The binder covers a patch of 6-pyruvoyl-tetrahydropterin synthase from Fervidicoccus fontis where a loop bearing aspartate, tyrosine and proline meets two helical stretches. One stretch offers an alanine, lysines and a glutamate, while the other runs from a tyrosine and a leucine to a pair of acidic residues.

Target sequence: MSGNISLGRVNKIQVGVENISFDASHYTKSSDGKCENLHGHTFILSVEYEGNFNQESGMVFDFIELKKIIKDVIKDYDHKLILPAKDKENTRIEGEFSLSVKYLDYPAATTEYIALSIFHDIAEKLKGRIKIKLYEGMNNYVVIEGESA

Starting minibinder, 79 residues: NHLDIPELMADLRARIRRAIERSGSLRELRRAVARIREETHEVIAKSDASQEVVLDAFAQVRLFFRALDRRLDAAEAQQ

The binder's second helix lies against target Ala85 to Glu89 and the Asp105–Tyr106–Pro107 loop. Its third helix meets the same loop and the target helix carrying Tyr113, His120, Asp121 and Glu124. All structures and changes in binding here are computed, not measured. Each design is built on and compared with the baseline, the best design so far.

## Design 1: H41Y

Once H41Y is made, the predicted interaction with the target is undermined. Binder His41, on the second helix, rests against target Asp105, Tyr106 and Pro107 and hydrogen bonds to the Asp105 backbone. The variant cannot be placed reliably, so its contacts are unknown, but tyrosine may be too large to sit against this loop.

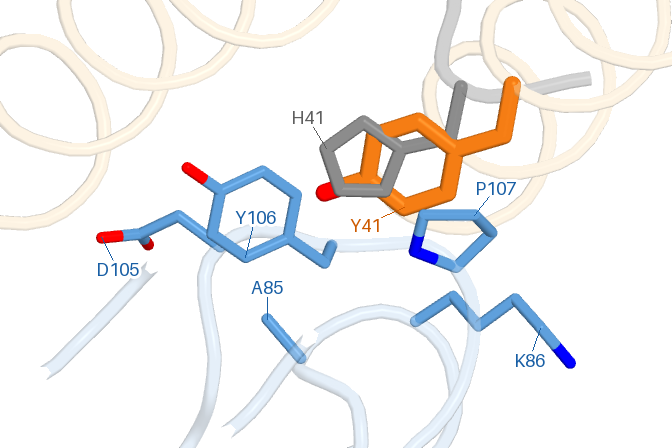
H41Y, with the old side chain gray, the new one orange, and target residues including Asp105, Tyr106 and Pro107 blue. These views use one predicted model apiece and draw its polar contacts as dashes; the text follows the consensus of the predictions, so the two can differ.

## Design 2: A34Q/E38V

A34Q/E38V makes predicted binding stronger, and the pair enters the baseline. On the second helix, binder Ala34 touches target Glu89, whereas Gln34 lies against target Lys88 and hydrogen bonds to the backbone of Ala85 and Lys88. Binder Val38 keeps the contact that Glu38 has with target Lys86. An amide long enough to reach the target backbone is a plausible gain, but neither substitution can be credited alone.

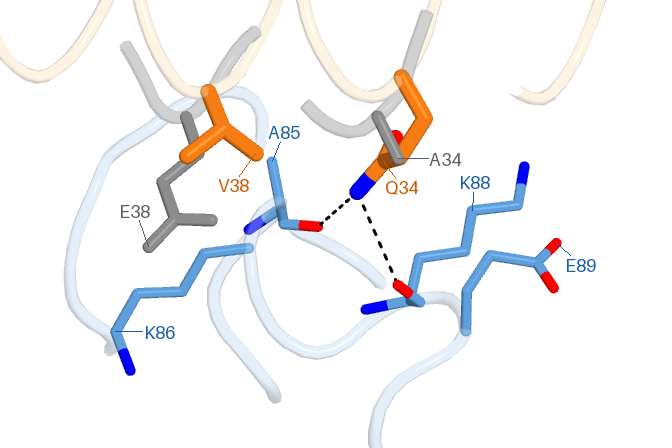
A34Q/E38V beside target Ala85, Lys86, Lys88 and Glu89.

## Design 3: Q34F/V38D

In mutant Q34F/V38D, modelled target binding is greatly diminished. No trustworthy arrangement of the complex emerges. Phenylalanine cannot make the hydrogen bonds that binder Gln34 offers the target backbone, and aspartate puts a charge where binder Val38 presents a nonpolar surface to target Lys86. Either change, or both, could be responsible.

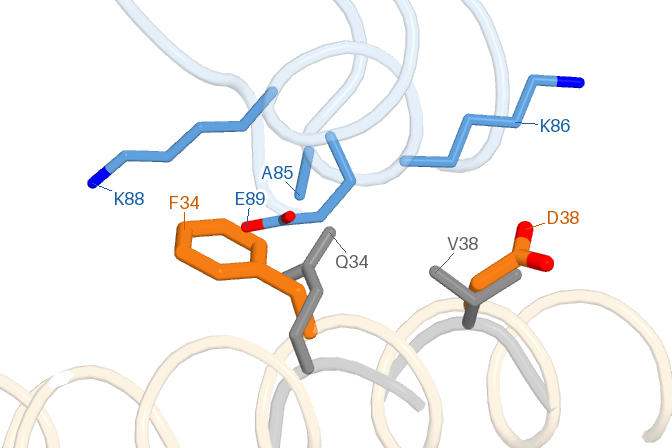
Q34F/V38D near target Ala85, Lys86, Lys88 and Glu89.

## Design 4: H41V

The H41V variant's predicted affinity probably rises above the baseline, and the substitution is kept. Binder Val41 gives up the hydrogen bond to the target Asp105 backbone, but touches Pro107 as well as Asp105 and Tyr106. Binder Ala45 also reaches Pro107, and the salt bridge to Asp105 passes from binder Arg62 to Arg37. A compact nonpolar side chain seems to let the helix settle against the loop, outweighing the lost bond.

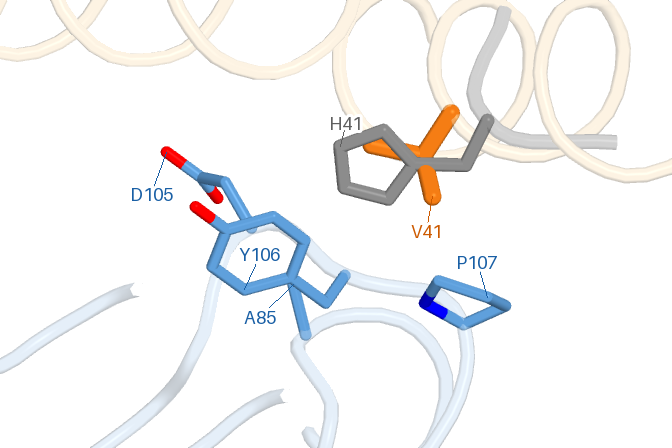
H41V against target Asp105, Tyr106 and Pro107.

## Design 5: A59L

With A59L, the computed interaction is preserved at about the baseline level. Both alanine and leucine at this third-helix position touch target His120. Nearby, binder Leu55 gains contact with target Leu116, while binder Arg62 trades target Tyr106 and a hydrogen bond to Ser117 for a salt bridge with Glu124. These shifts may cancel, and Ala59 stays.

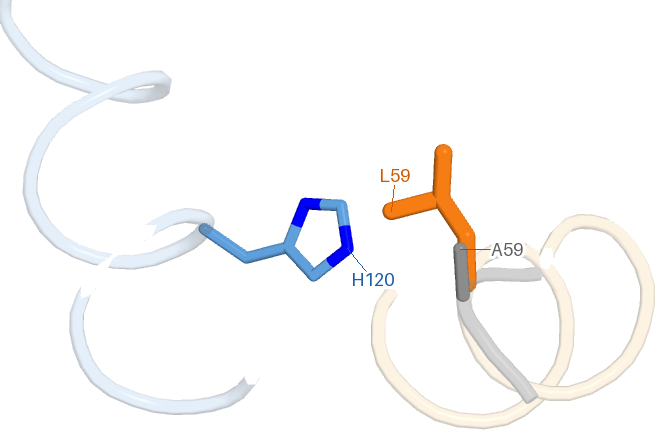
A59L next to target His120.

## Design 6: F58W

F58W makes modelled binding weaker. Binder Phe58, on the third helix, sits against the rings of target Tyr106, Pro107 and Tyr113, and tryptophan meets the same partners. Binder Arg62 shifts as it does with the neutral A59L, so the contacts do not clearly explain the loss. The larger indole may simply fit less well, and Phe58 remains.

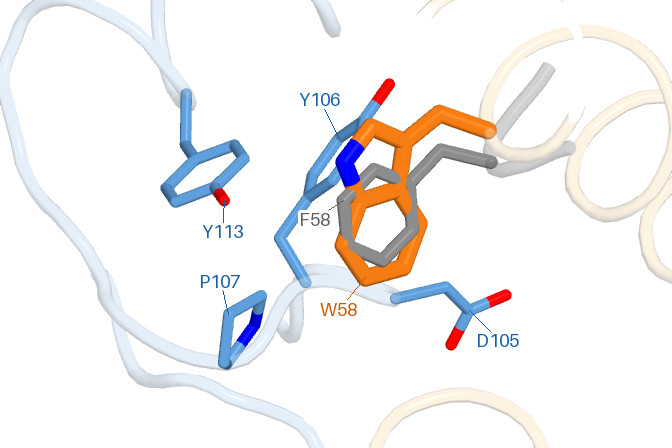
F58W among target Tyr106, Pro107 and Tyr113.

## Design 7: V38Y

For mutant V38Y, predicted target binding is sharply diminished. Binder Tyr38 touches target Lys86 just as Val38 does, and the only other change is the same rearrangement of binder Arg62. The contacts leave so large a drop unexplained, although a bulky ring may be hard to accommodate beside this target helix.

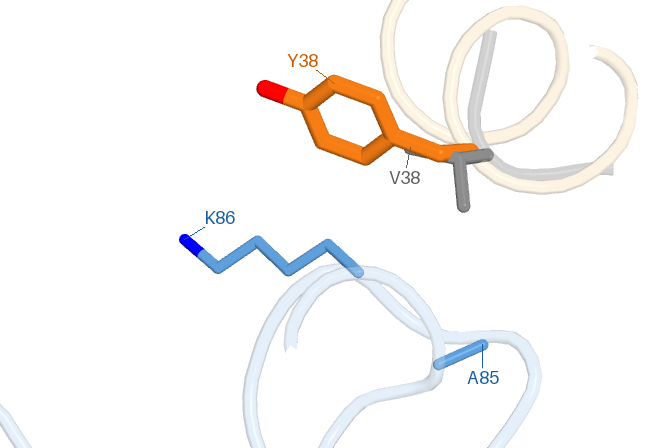
V38Y beside target Ala85 and Lys86.

## Design 8: R62F/R66E

The R62F/R66E variant's computed affinity probably sinks far below the baseline. Both binder arginines, on the third helix, form salt bridges with target Asp121, and Arg66 also pairs with target Glu124. The variant has no dependable bound model. Removing both positive charges and facing an acidic patch with glutamate likely turns attraction into repulsion, though each substitution's share is unknown.

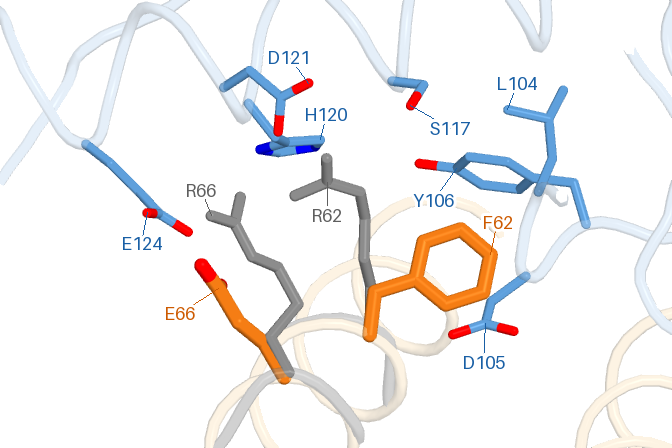
R62F/R66E laid onto the earlier design's pose, near target Tyr106, Ser117, Asp121 and Glu124.

## Design 9: V41H/F58Y

Once V41H/F58Y is made, the modelled interaction is severely undermined. Binder His41 touches only target Asp105, losing the valine's contacts with Tyr106 and Pro107, and binder Ala45 leaves Pro107 too. Binder Tyr58 keeps target Tyr106 and Pro107 but loses Tyr113. Reversing the favorable H41V presumably accounts for some of the loss, and the added hydroxyl at position 58 may contribute.

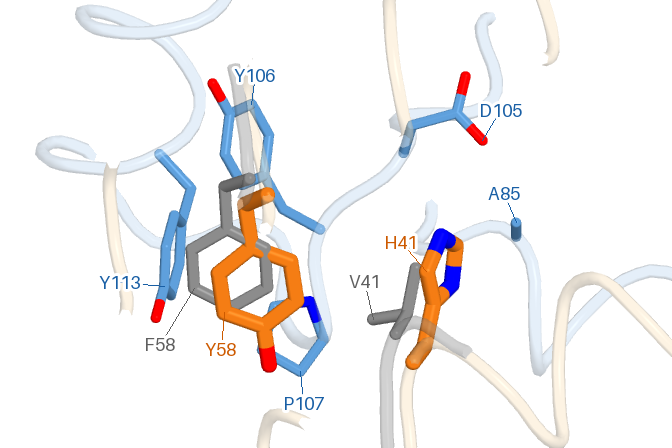
V41H/F58Y with target Asp105, Tyr106, Pro107 and Tyr113.

## Design 10: R66Q

R66Q is expected to make binding weaker. The salt bridges from binder Arg66 to target Asp121 and Glu124 give way to a hydrogen bond from Gln66 to Asp121. The neutral amide sacrifices both the charge and the link to Glu124, which may explain the decline.

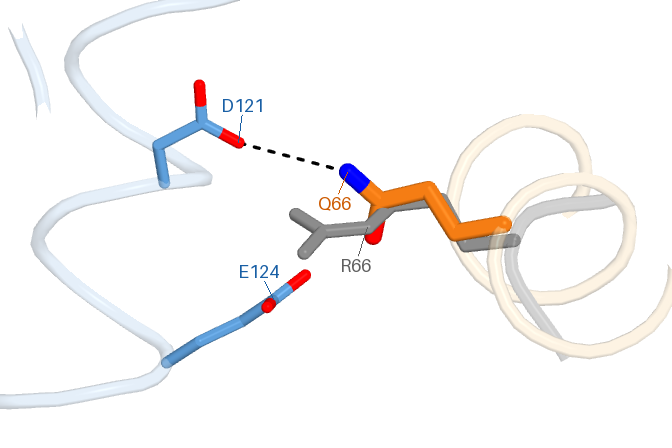
R66Q facing target Asp121 and Glu124.

## Design 11: R66N

In mutant R66N, predicted target binding is roughly preserved. Binder Asn66 also loses the salt bridges, but it hydrogen bonds to target Glu124, and binder Arg62 gains a salt bridge with that residue. Set beside glutamine, this suggests that a charge at position 66 is dispensable if the side chain still engages Glu124. With no clear gain, the baseline keeps Arg66.

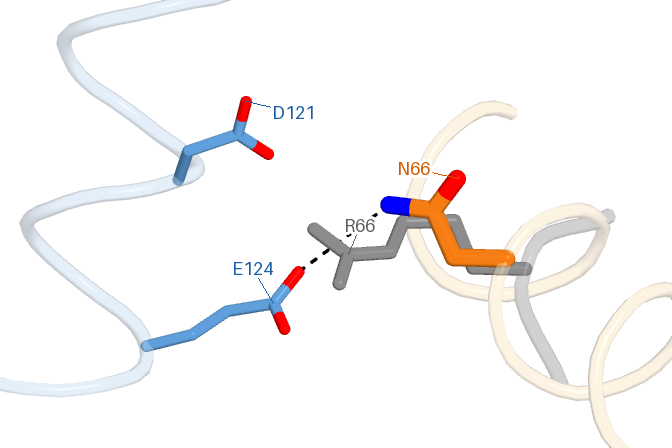
R66N facing target Asp121 and Glu124.

## Design 12: F58V/R66D

The modelled affinity of F58V/R66D probably falls far below the baseline. The variant's position on the target is uncertain, so only the old contacts offer clues. Valine is likely too small to replace binder Phe58 across target Tyr106, Pro107 and Tyr113, while binder Asp66 would face the like charges of target Asp121 and Glu124. The two effects cannot be separated.

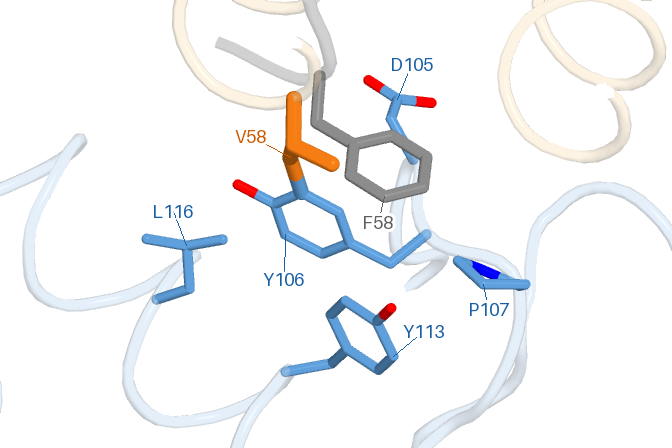
The F58V substitution near target Tyr106, Pro107, Tyr113 and Leu116.

## Design 13: R66A

After R66A, the predicted interaction is undermined. Binder Ala66 makes no lasting contact with the target, so the arginine's salt bridges go unreplaced at this position. Binder Arg62 picks up target Glu124, as it does with R66N, yet that apparently is not enough. The comparison suggests that the asparagine's own hydrogen bond matters.

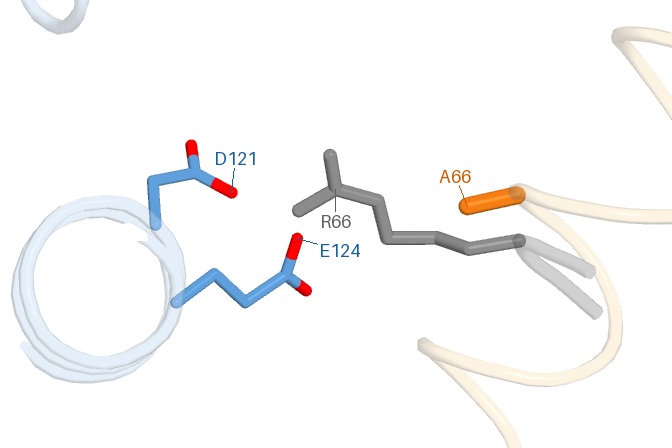
R66A opposite target Asp121 and Glu124.

## Design 14: R62Y

R62Y makes computed binding weaker. Binder Arg62 lies against target Tyr106 and Ser117, hydrogen bonds to the Ser117 backbone and forms a salt bridge with Asp121. Tyr62 touches Ser117 and His120 and hydrogen bonds to Asp121, but loses Tyr106, the backbone bond and the charge. Its long, rigid side chain may be poorly shaped to meet the target's loop and helix together.

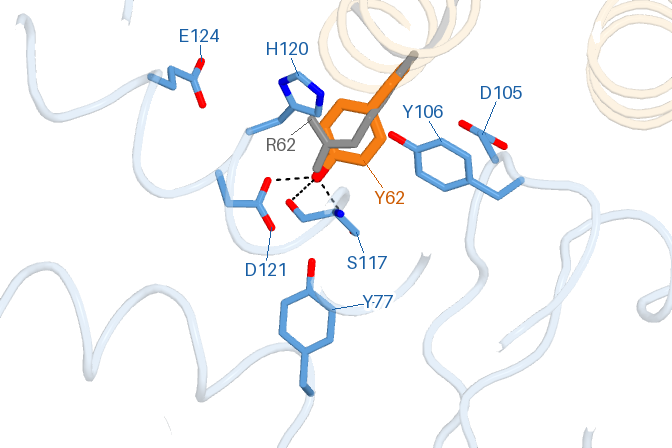
R62Y among target Tyr106, Ser117, His120 and Asp121.

## Design 15: R62H

In mutant R62H, predicted target binding is enhanced, and the substitution joins the baseline. Like tyrosine, binder His62 replaces the salt bridge to target Asp121 with a hydrogen bond, but it stays against both Tyr106 and Ser117. New contacts also form from binder Val38, Phe65 and Arg66 to target Ala85, Asp105 and Asp121, respectively. The smaller polar ring may allow a closer fit that repays the loss of the salt bridge and the Ser117 backbone bond.

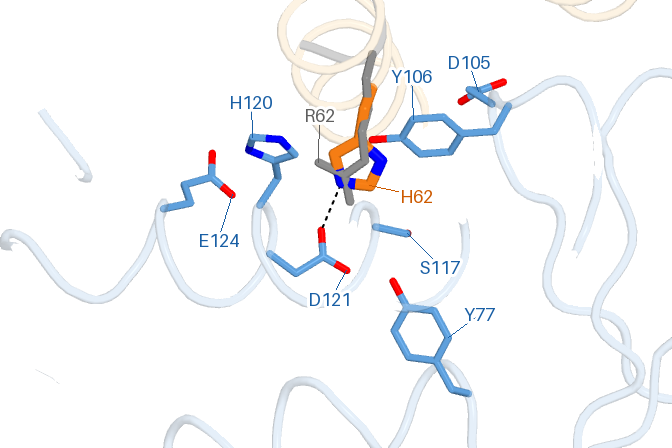
R62H among target Tyr106, Ser117, His120 and Asp121.

## Design 16: V53T/Q78A

The V53T/Q78A variant's expected affinity probably stays level with the baseline. Neither third-helix position has a persistent target contact before or after substitution, which fits the outcome. Binder Arg66 gains a salt bridge with target Asp76 but also approaches the like charge of target Lys102. Neither substitution is kept.

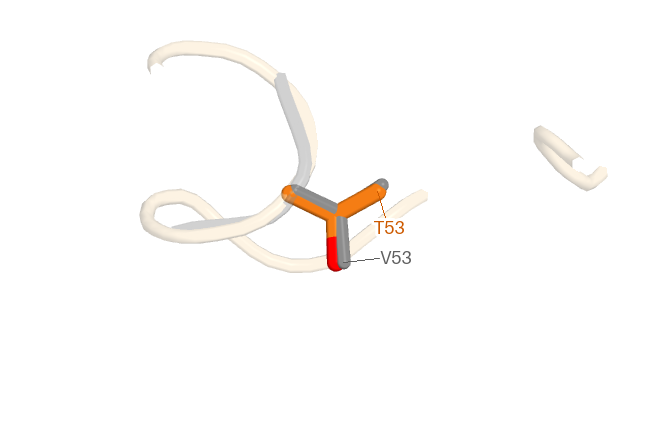
V53T, with no target residue close enough to be drawn.

## The resulting binder

The best design overall is design 15, which carries A34Q/E38V/H41V/R62H. It is predicted to bind far better than the starting binder, and its interface is modelled with confidence.

Final sequence: NHLDIPELMADLRARIRRAIERSGSLRELRRAVQRIRVETVEVIAKSDASQEVVLDAFAQVHLFFRALDRRLDAAEAQQ

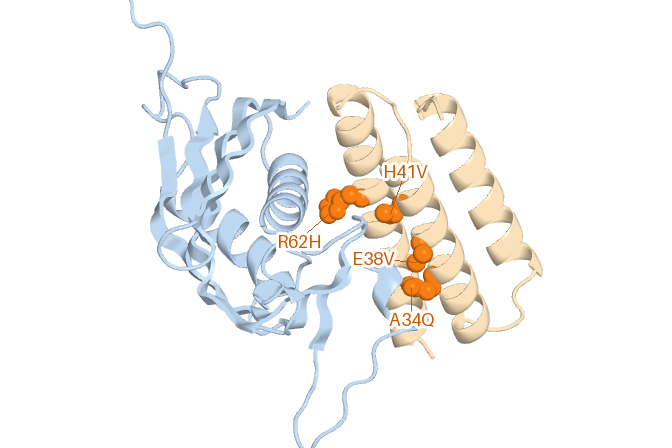
The whole final complex, with the target pale blue, the binder pale orange and the side chains that differ from the start as orange spheres.

## What the target wants

At the target's Asp105–Pro107 loop, the predictions favor a compact nonpolar valine at binder position 41 and phenylalanine at 58, whose ring also reaches target Tyr113. Binder Arg37 supplies a salt bridge to Asp105. Beside target Ala85 to Lys88, they favor the combination of a hydrogen-bonding glutamine at binder position 34 and a small valine at 38.

Along the target's acidic helix, the preference is for histidine at binder position 62, touching target Tyr106 while bonding to Asp121. Binder position 66 does best with a polar side chain that engages target Glu124, either arginine or asparagine.

The predictions argue against tyrosine at binder positions 38, 41 and 62, tryptophan at 58, and alanine or glutamine at 66. Acidic residues at 66 also look unfavorable, as do Q34F, V38D, F58V, F58Y and R62F, though all of these appear only in paired substitutions.